A protein surface that mixes oily side chains with polar groups poses a chemical problem: a binder must cover the former without stripping water from the latter and leaving them unpaired. The target here, a DsrE family protein from Ferroglobus, presented such a surface. All structures and binding effects described below were computed, not measured.

Target sequence: MAEKKLVFVLSKGLNYPDIARTTLMLAALSANLGIKTTVFCFQDGVEIMVKGALDKEEVKPGVPTIRQRLNEAIEAGVKIYVCSQTLVVRKIKEEDIIDEVEVAGAATFIYLALEADKVICIG

Starting binder, a 65-residue miniprotein: MKKKKLTEEERELMKRFFEVFLDGIGGNPELVKILLDAVENLSEKEKQKILKKMKERLEEYEKEN

In silico complex, binder last:
């Protein structure tokens, strides 16, 4: 059997936290099932990868946070990219992006999408 | 050699690929523009490799559906 590959698109962040949490949760689940899993962040999805950005998230008892779901995805081995074009447009410096993710151009996303079994965009 | 703009045919091919295989992206004009611009800025060799693969994927899909 060929290795299965999934790419999740993350374009929402603190503005739509349910979508961000669900995307990261499913990516983590995918990786834990042995699927080669990538999350590629565009738009508001890039902003949650800025150092300190998730400190603003309200923590409610019994409700998972975006930070928790992100950490689970990282621990599961999900490869996470942030779009370099979004960094330029939003004036975010690469040094301000958390160390656990990689900066990559939109062309990298295209190559990943062409090789993936499925590209999943929630919301 | 200057990088060539995508032809209208090439742009429609890419848009069709996005609609079929990248469901949530194909319906998002801002993301579609980002992706089209990114491919347009690639070397001609890389651009044609991508377009060829997109065409092949679409042809296989259309034969089965």
């Amino acid at each position: 059997m060929a290795e299965k590959k999934l790419v999740f698109v993350l374009s929402k962040g603190l503005n739509y936290p349910d979508i961000a949490r669900t995307t990261l949760m499913l990516a983590a689940l995918s990786a834990n099932l042995g699927i080669k899993t990538t999350v590629f962040c565009f738009q508001d999805g890039v902003e949650i990868m800025v150092k300190g950005a998730l400190d603003k998230e309200e923590v409610k008892p019994g409700v998972p946070t975006i930070r928790q779901r992100l950490n689970e995805a990282i621990e599961a081995g999900v490869k996470i990219y942030v779009c370099s074009q979004t960094l330029v447009v939003r004036k975010i410096k690469e040094e301000d992006i958390i160390d656990e993710v990689e900066v990559a151009g939109a062309a990298t996303f295209i190559y990943l999408a062409l090789e993936a079994d499925k590209v999943i965009c929630i919301g | 050699m200057k990088k060539k703009k995508l032809t209208e045919e090439e742009r429609e091919l890419m848009k069709r690929f996005f609609e079929v295989f990248l469901d949530g992206i194909g319906g998002n004009p801002e993301l579609v523009k980002i992706l089209l611009d990114a491919v347009e800025n690639l070397s001609e060799k890389e651009k044609q490799k991508i377009l060829k693969k997109m065409k092949e994927r679409l042809e296989e899909y259309e034969k089965e559906n």

The binder's three helices and their connecting loops were modelled against the target's helical stretch from A106 to L114 and neighboring strand and loop residues. Each mutant was compared with the parent sequence, meaning the best binder up to that point. All changes were made in the binder.

## Mutant 1: E46Y

E46Y replaced a glutamate in helix 3 that only grazed the target's Y111. Binding was predicted to worsen. The mutant could not be placed reliably on the target, and so slight an original contact did not explain the loss.

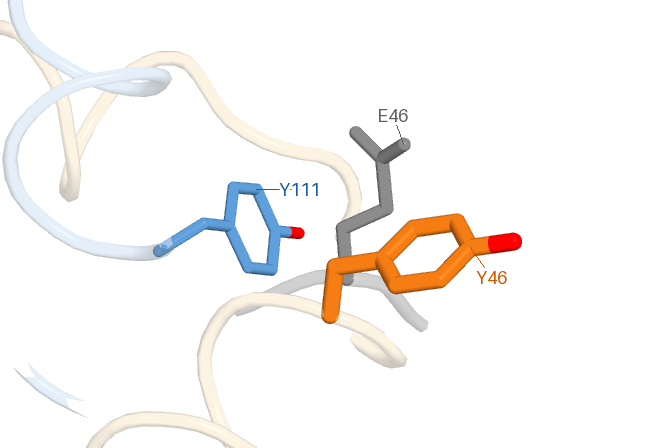
E46Y beside the target's Y111, with the old side chain gray, the new one orange and target residues blue. The close-ups each come from a single predicted structure, whose polar contacts are dashed; the text follows the consensus of the predictions, so the two can differ.

## Mutant 2: R57L

R57, in helix 3, formed a hydrogen bond with the backbone of the target's L114. For R57L, the computed verdict was weaker binding. No dependable pose emerged, but a leucine side chain cannot donate a hydrogen bond, which may account for the cost.

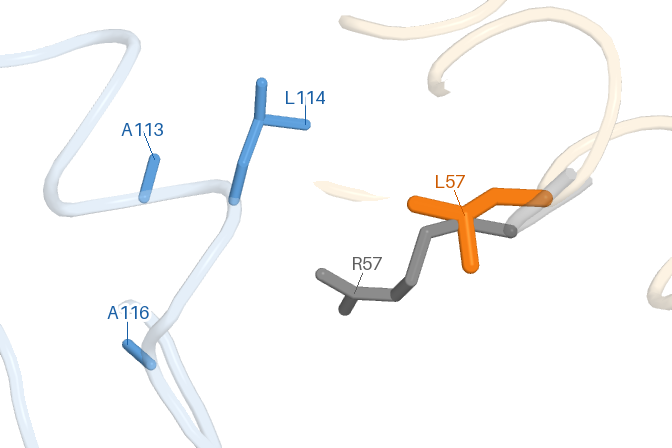
R57L with the target's A113, L114 and A116.

## Mutant 3: I25V and L31Q

I25V shortened a loop residue lying against the target's V9 and F109, while L31Q altered a helix 2 residue touching the target's F42 and Q43. The pair was predicted to be strongly unfavorable for binding. The pose was uncertain, and this mutant alone could not apportion the blame.

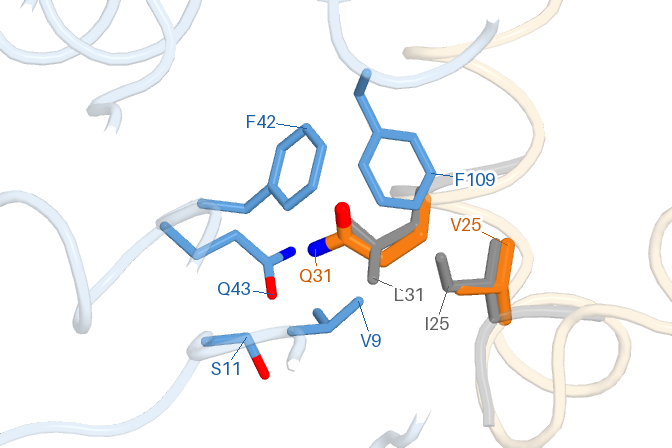
L31Q and I25V, laid onto the parent's pose, with the target's V9, S11, F42, Q43 and F109.

## Mutant 4: I25V

I25V was next made alone, removing one carbon from the side chain that met the target's V9 and F109. Predicted binding improved, and the mutant became the parent sequence. Valine kept the contact with V9 but not F109, perhaps letting the loop settle more comfortably. The result also implicated L31Q in the previous loss, probably because a polar amide suited the ring of F42 poorly.

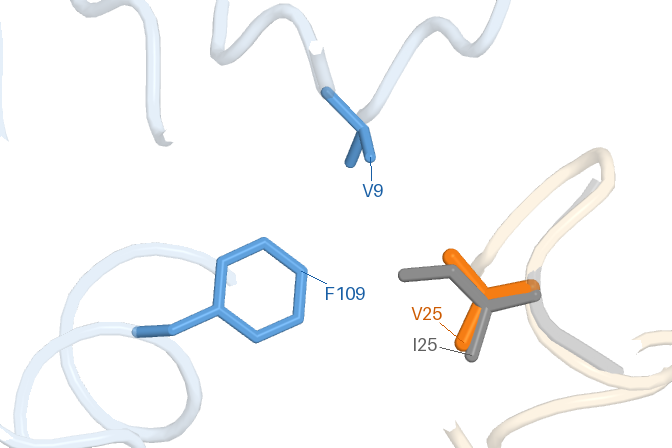
I25V with the target's V9 and F109.

## Mutant 5: F21K

F21K put a charge in helix 1, where phenylalanine had brushed the target's V119. The modelled verdict was a decline in binding. Lysine made only glancing contact with the target's D117 and V119, although binder R57 gained contacts with the target's L114 and A116 backbone. In this pose, the new charge apparently found no firm partner.

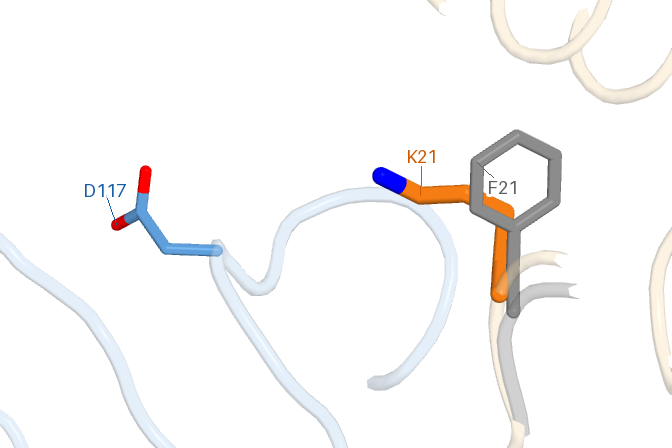
F21K near the target's D117.

## Mutant 6: L35K and L42D

L35, in helix 2, rested on the target's F42, F109 and I110, and the loop residue L42 on the target's A107. Together, L35K and L42D were computed to be highly unfavorable for binding. No trustworthy pose remained. Both changes put charges against nonpolar surface, where shedding water is costly, but their effects were not separated.

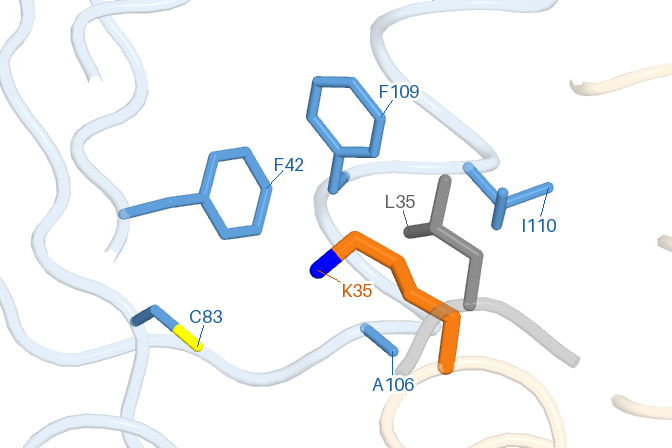
L35K among the target's F42, A106, F109 and I110.

## Mutant 7: I34M

I34, in helix 2, lay at the fringe of the target's F42 and A106. Binding with I34M was predicted to hold about level, and the parent sequence was retained. Methionine reached the target's F42, C83, Q85 and A106, and binder L35 also met A106. The added contact may have been offset by the cost of ordering a flexible side chain.

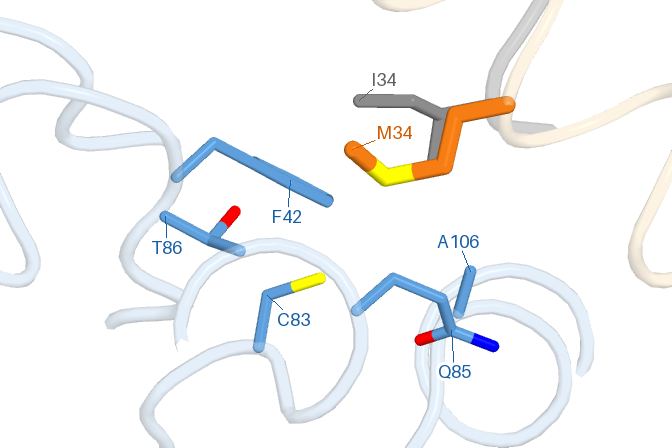
I34M with the target's F42, C83, Q85 and A106.

## Mutant 8: R57W

R57W put a bulky ring in place of the arginine that bonded to the target's L114 backbone. The verdict was a large drop in predicted binding. No reliable pose was found. Like leucine, tryptophan probably could not reproduce arginine's long polar reach, and its bulk may have added to the penalty.

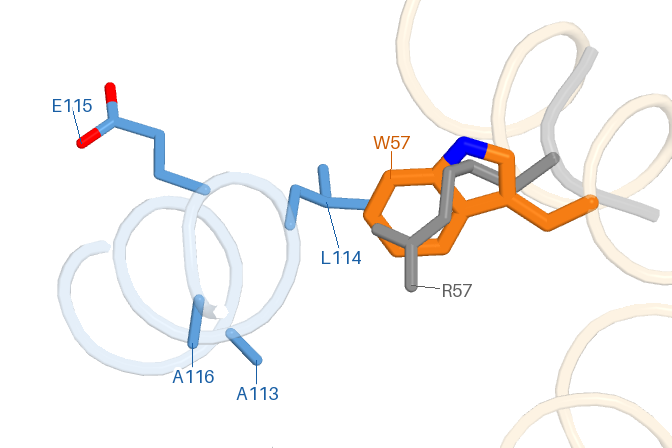
R57W beside the target's A113, L114, E115 and A116.

## Mutant 9: E30R

E30R reversed the charge of a helix 2 residue that lay against the target's Q43 and formed a hydrogen bond with it. The change was predicted to be unfavorable for binding. Arginine scarcely reached Q43, so the lost bond was a plausible cause.

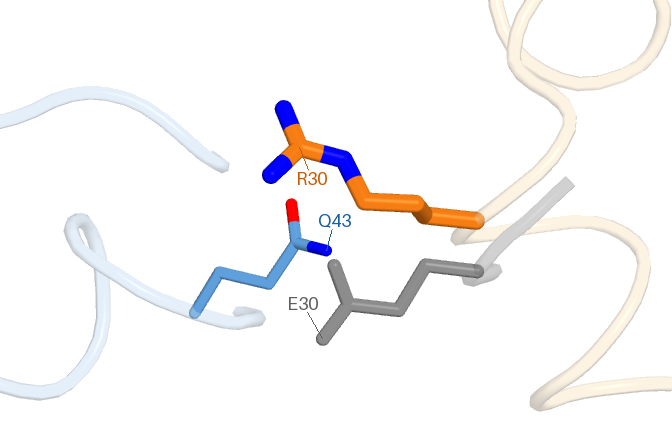
E30R near the target's Q43.

## Mutant 10: L22V and A38K

The loop residue L22 contacted the target's F109, A113 and V119, and A38 in helix 2 sat against the target's A106. With L22V and A38K, predicted binding fell sharply. The complex could not be modelled with confidence. Valine may have been too short, lysine too large and charged, or both.

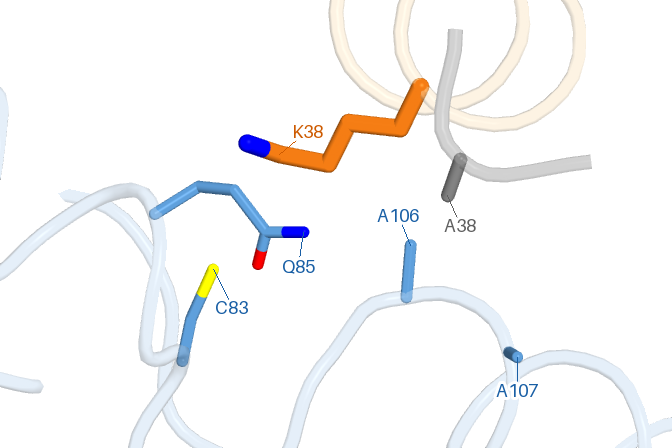
A38K with the target's C83, Q85, A106 and A107.

## Mutant 11: L42Y

L42Y enlarged the loop residue resting on the target's A107. The computed verdict was much weaker binding. No pose was convincing, though a rigid phenol ring may simply not have fitted where leucine did.

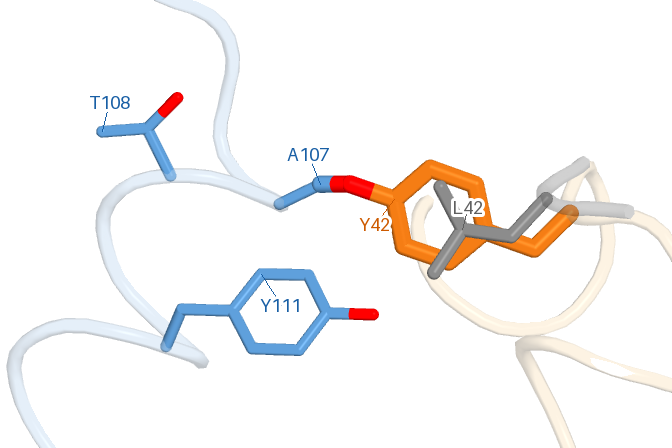
L42Y beside the target's A107, T108 and Y111.

## Mutant 12: K15L

K15L replaced a helix 1 lysine that had no persistent contact with the target. The change was predicted to favor binding and joined I25V in the parent sequence. Leucine made no lasting contact either, so the interface did not explain the gain; an effect on the binder's own fold was possible.

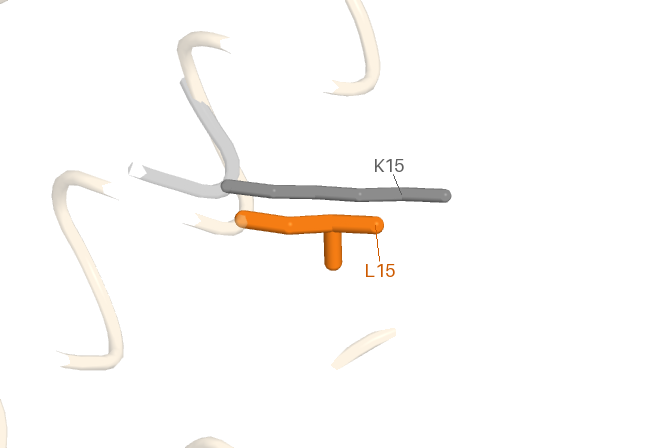
K15L, with no target residue close enough to be drawn.

## Mutant 13: F21K and K53L

F21K returned, now with K53L in helix 3. F21 had skimmed the target's V119, and K53 had leaned on the target's L114. Predicted binding improved, and both changes entered the parent sequence.

K21 touched the target's A113, formed hydrogen bonds with the backbone of A113 and A116, and paired its own backbone with that of V119. L53 covered the target's Y111 as well as L114. Binder F17, V20 and L22 gained contacts with the target's A113, K118 and C121, respectively, while binder E30, L35 and A38 lost theirs with Q43, I110 and A106.

The binder seemed to have shifted toward the target's strand, with lysine satisfying carbonyl groups at the end of the target helix. Since F21K alone had lowered predicted binding earlier, its value probably depended on K53L, K15L or both.

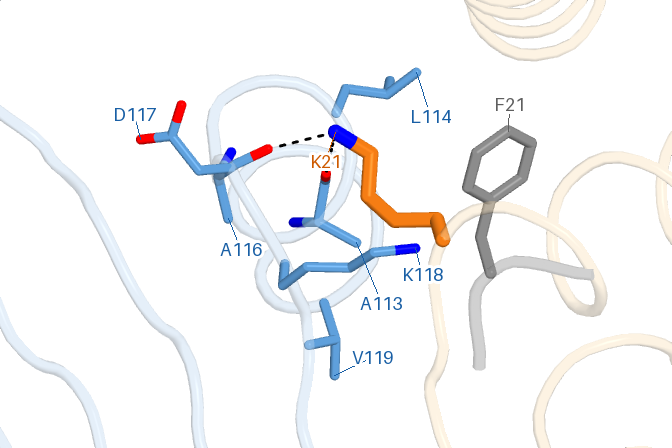
F21K with the target's A113, A116, K118 and V119.

## Mutant 14: I34M

I34M was repeated in the new parent sequence, where isoleucine contacted the target's F42 and Q43. This time the modelled verdict was weaker binding. Methionine kept only F42, and binder L22, N28 and L31 lost contacts with the target's C121, S11 and V9, respectively. The shifted interface apparently accommodated methionine less well than the earlier one had.

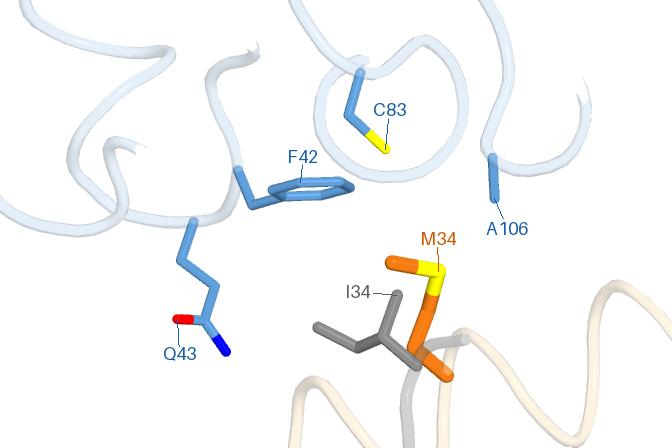
I34M with the target's F42, Q43, C83 and A106.

## Mutant 15: N28Y

The loop residue N28 formed hydrogen bonds with the target's S11 and Q43. N28Y was predicted to be very unfavorable for binding. The pose became uncertain. Tyrosine was probably too long to stand in for a compact amide between these polar partners.

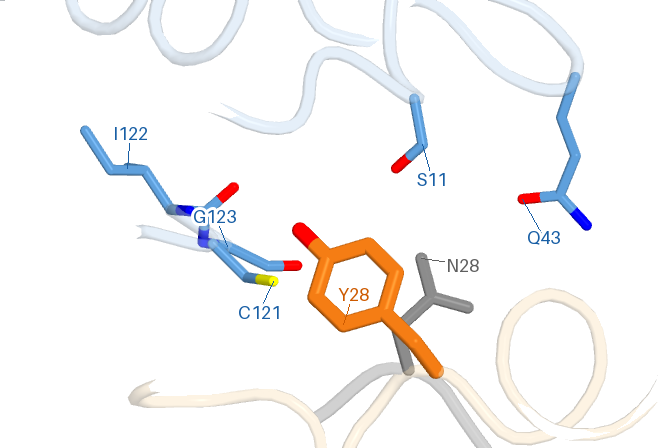
N28Y with the target's S11, Q43, C121 and I122.

## Mutant 16: K21M

K21M removed the amine from the residue bonded to the target's backbone at A113, A116 and V119. Binding was predicted to worsen greatly. Methionine held no stable contact, and binder F17, F18 and V20 lost contacts too, while binder E30, L35 and A38 regained their earlier ones. Because methionine resembles lysine in shape, this suggested that the amine anchored the shifted pose.

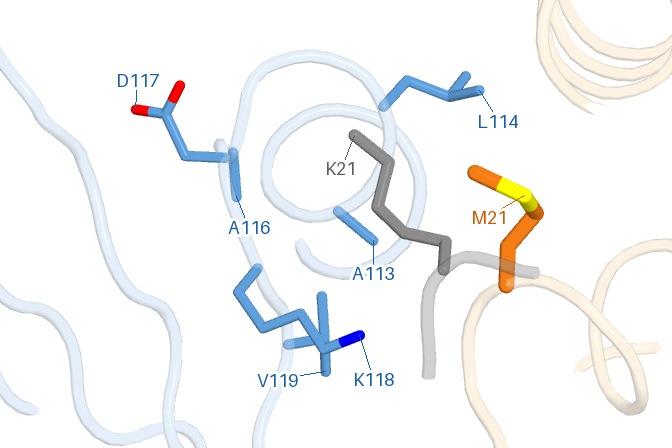
K21M beside the target's A113, A116, K118 and V119.

## Mutant 17: D23W and N28Y

D23, in the loop, lay against the target's K118 and paired through its backbone with V119 and C121; N28 bonded to the target's S11 and Q43. For D23W with N28Y, the verdict was a steep fall in predicted binding. W23 kept the backbone pairing but lost K118. Y28 exchanged its former partners for the target's C121 and I122, including a bond to the I122 backbone. N28Y had been very costly alone, so the effect of D23W remained unresolved.

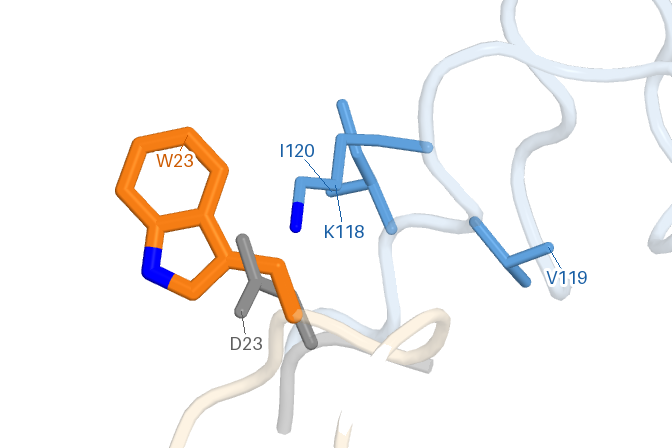
D23W with the target's K118, V119 and I120.

## Mutant 18: L22A and I50W

L22A trimmed the side chain touching the target's F109, V119 and C121, while I50W enlarged a helix 3 residue on the target's I110 and Y111. The combination was computed to be severely unfavorable for binding. W50 added the target's A107, but A22 kept only V119. Binder K21 lost its packing against the target's A113, and binder D23 lost K118 and its pairing with V119. Extra contact at helix 3 apparently could not compensate for a loosened loop.

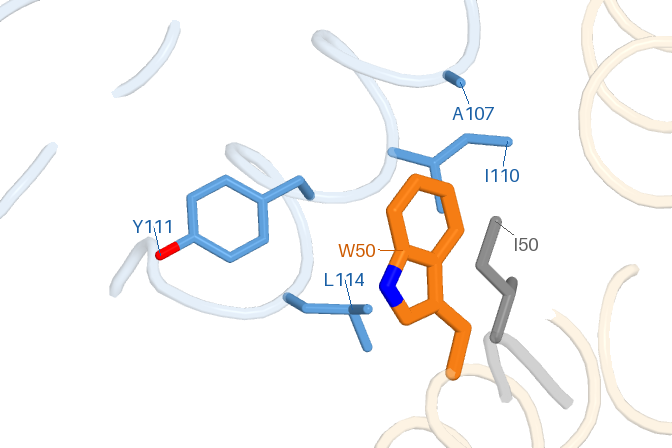
I50W with the target's A107, I110, Y111 and L114.

## Mutant 19: L22A

L22A alone removed most of the side chain that met the target's F109, V119 and C121. Predicted binding worsened. Alanine again kept only V119, binder D23 lost the same contacts, and binder F18 left the target's I110. Leucine thus seemed to brace the loop against the strand. The loss was smaller than in the double mutant, suggesting that I50W had added its own penalty.

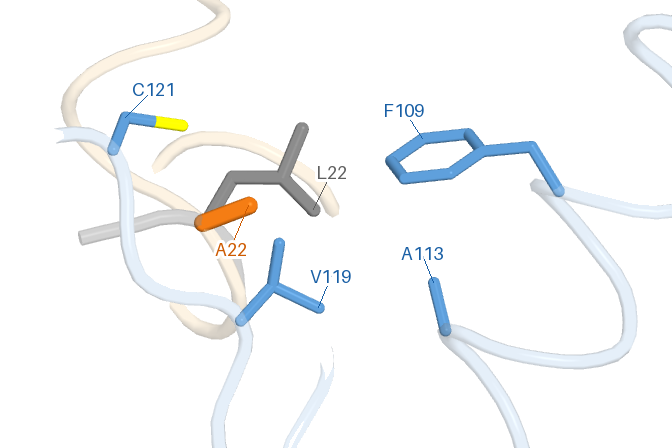
L22A with the target's F109, A113, V119 and C121.

## What the target favored

The best design was mutant 13, carrying K15L, F21K, I25V and K53L. It was predicted to bind far better than the starting binder, with a confidently modelled interface.

Final sequence: MKKKKLTEEERELMLRFFEVKLDGVGGNPELVKILLDAVENLSEKEKQKILKLMKERLEEYEKEN

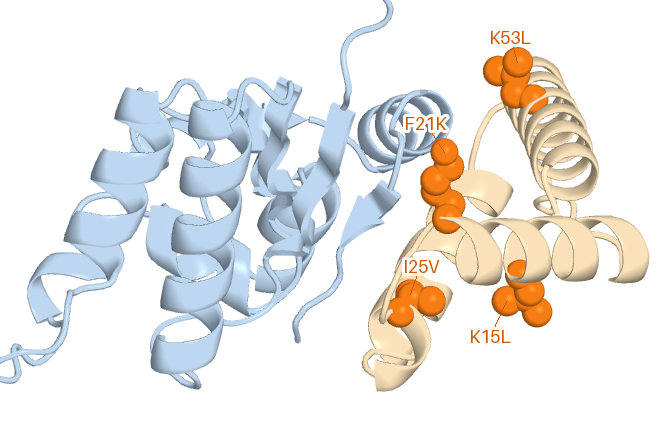
The final complex, with the target pale blue, the binder pale orange and side chains that differ from the start as orange spheres.

The predictions favored nonpolar cover for the target's F42 and its helical face from A107 to L114, supplied by binder F17, F18, L31, I34, L35, V39, L42, I50, L53 and M54. They preferred leucine at binder position 22, against the target's F109, V119 and C121, valine at 25 and, away from the interface, leucine at 15.

Around this core, they favored closely matched polar groups. In the final setting these were lysine at 21 for the target's A113 and A116 backbone, backbone bonds from binder residues 20, 21 and 23 to the target's K118, V119 and C121, and asparagine at 28 for the target's S11 and Q43. Binder E30, E46 and R57 were also preferred to the replacements tried in earlier parents, though only E46 remained a clear contact, at the target's Y111.

The predictions argued against larger aromatic rings at 28, 42, 46, 50 and 57, against shrinking L22 and, less certainly, against polar or charged residues at 31, 35, 38 and 42. Additional contact alone did not ensure better predicted binding, and a change that suited one parent sequence did not necessarily suit another.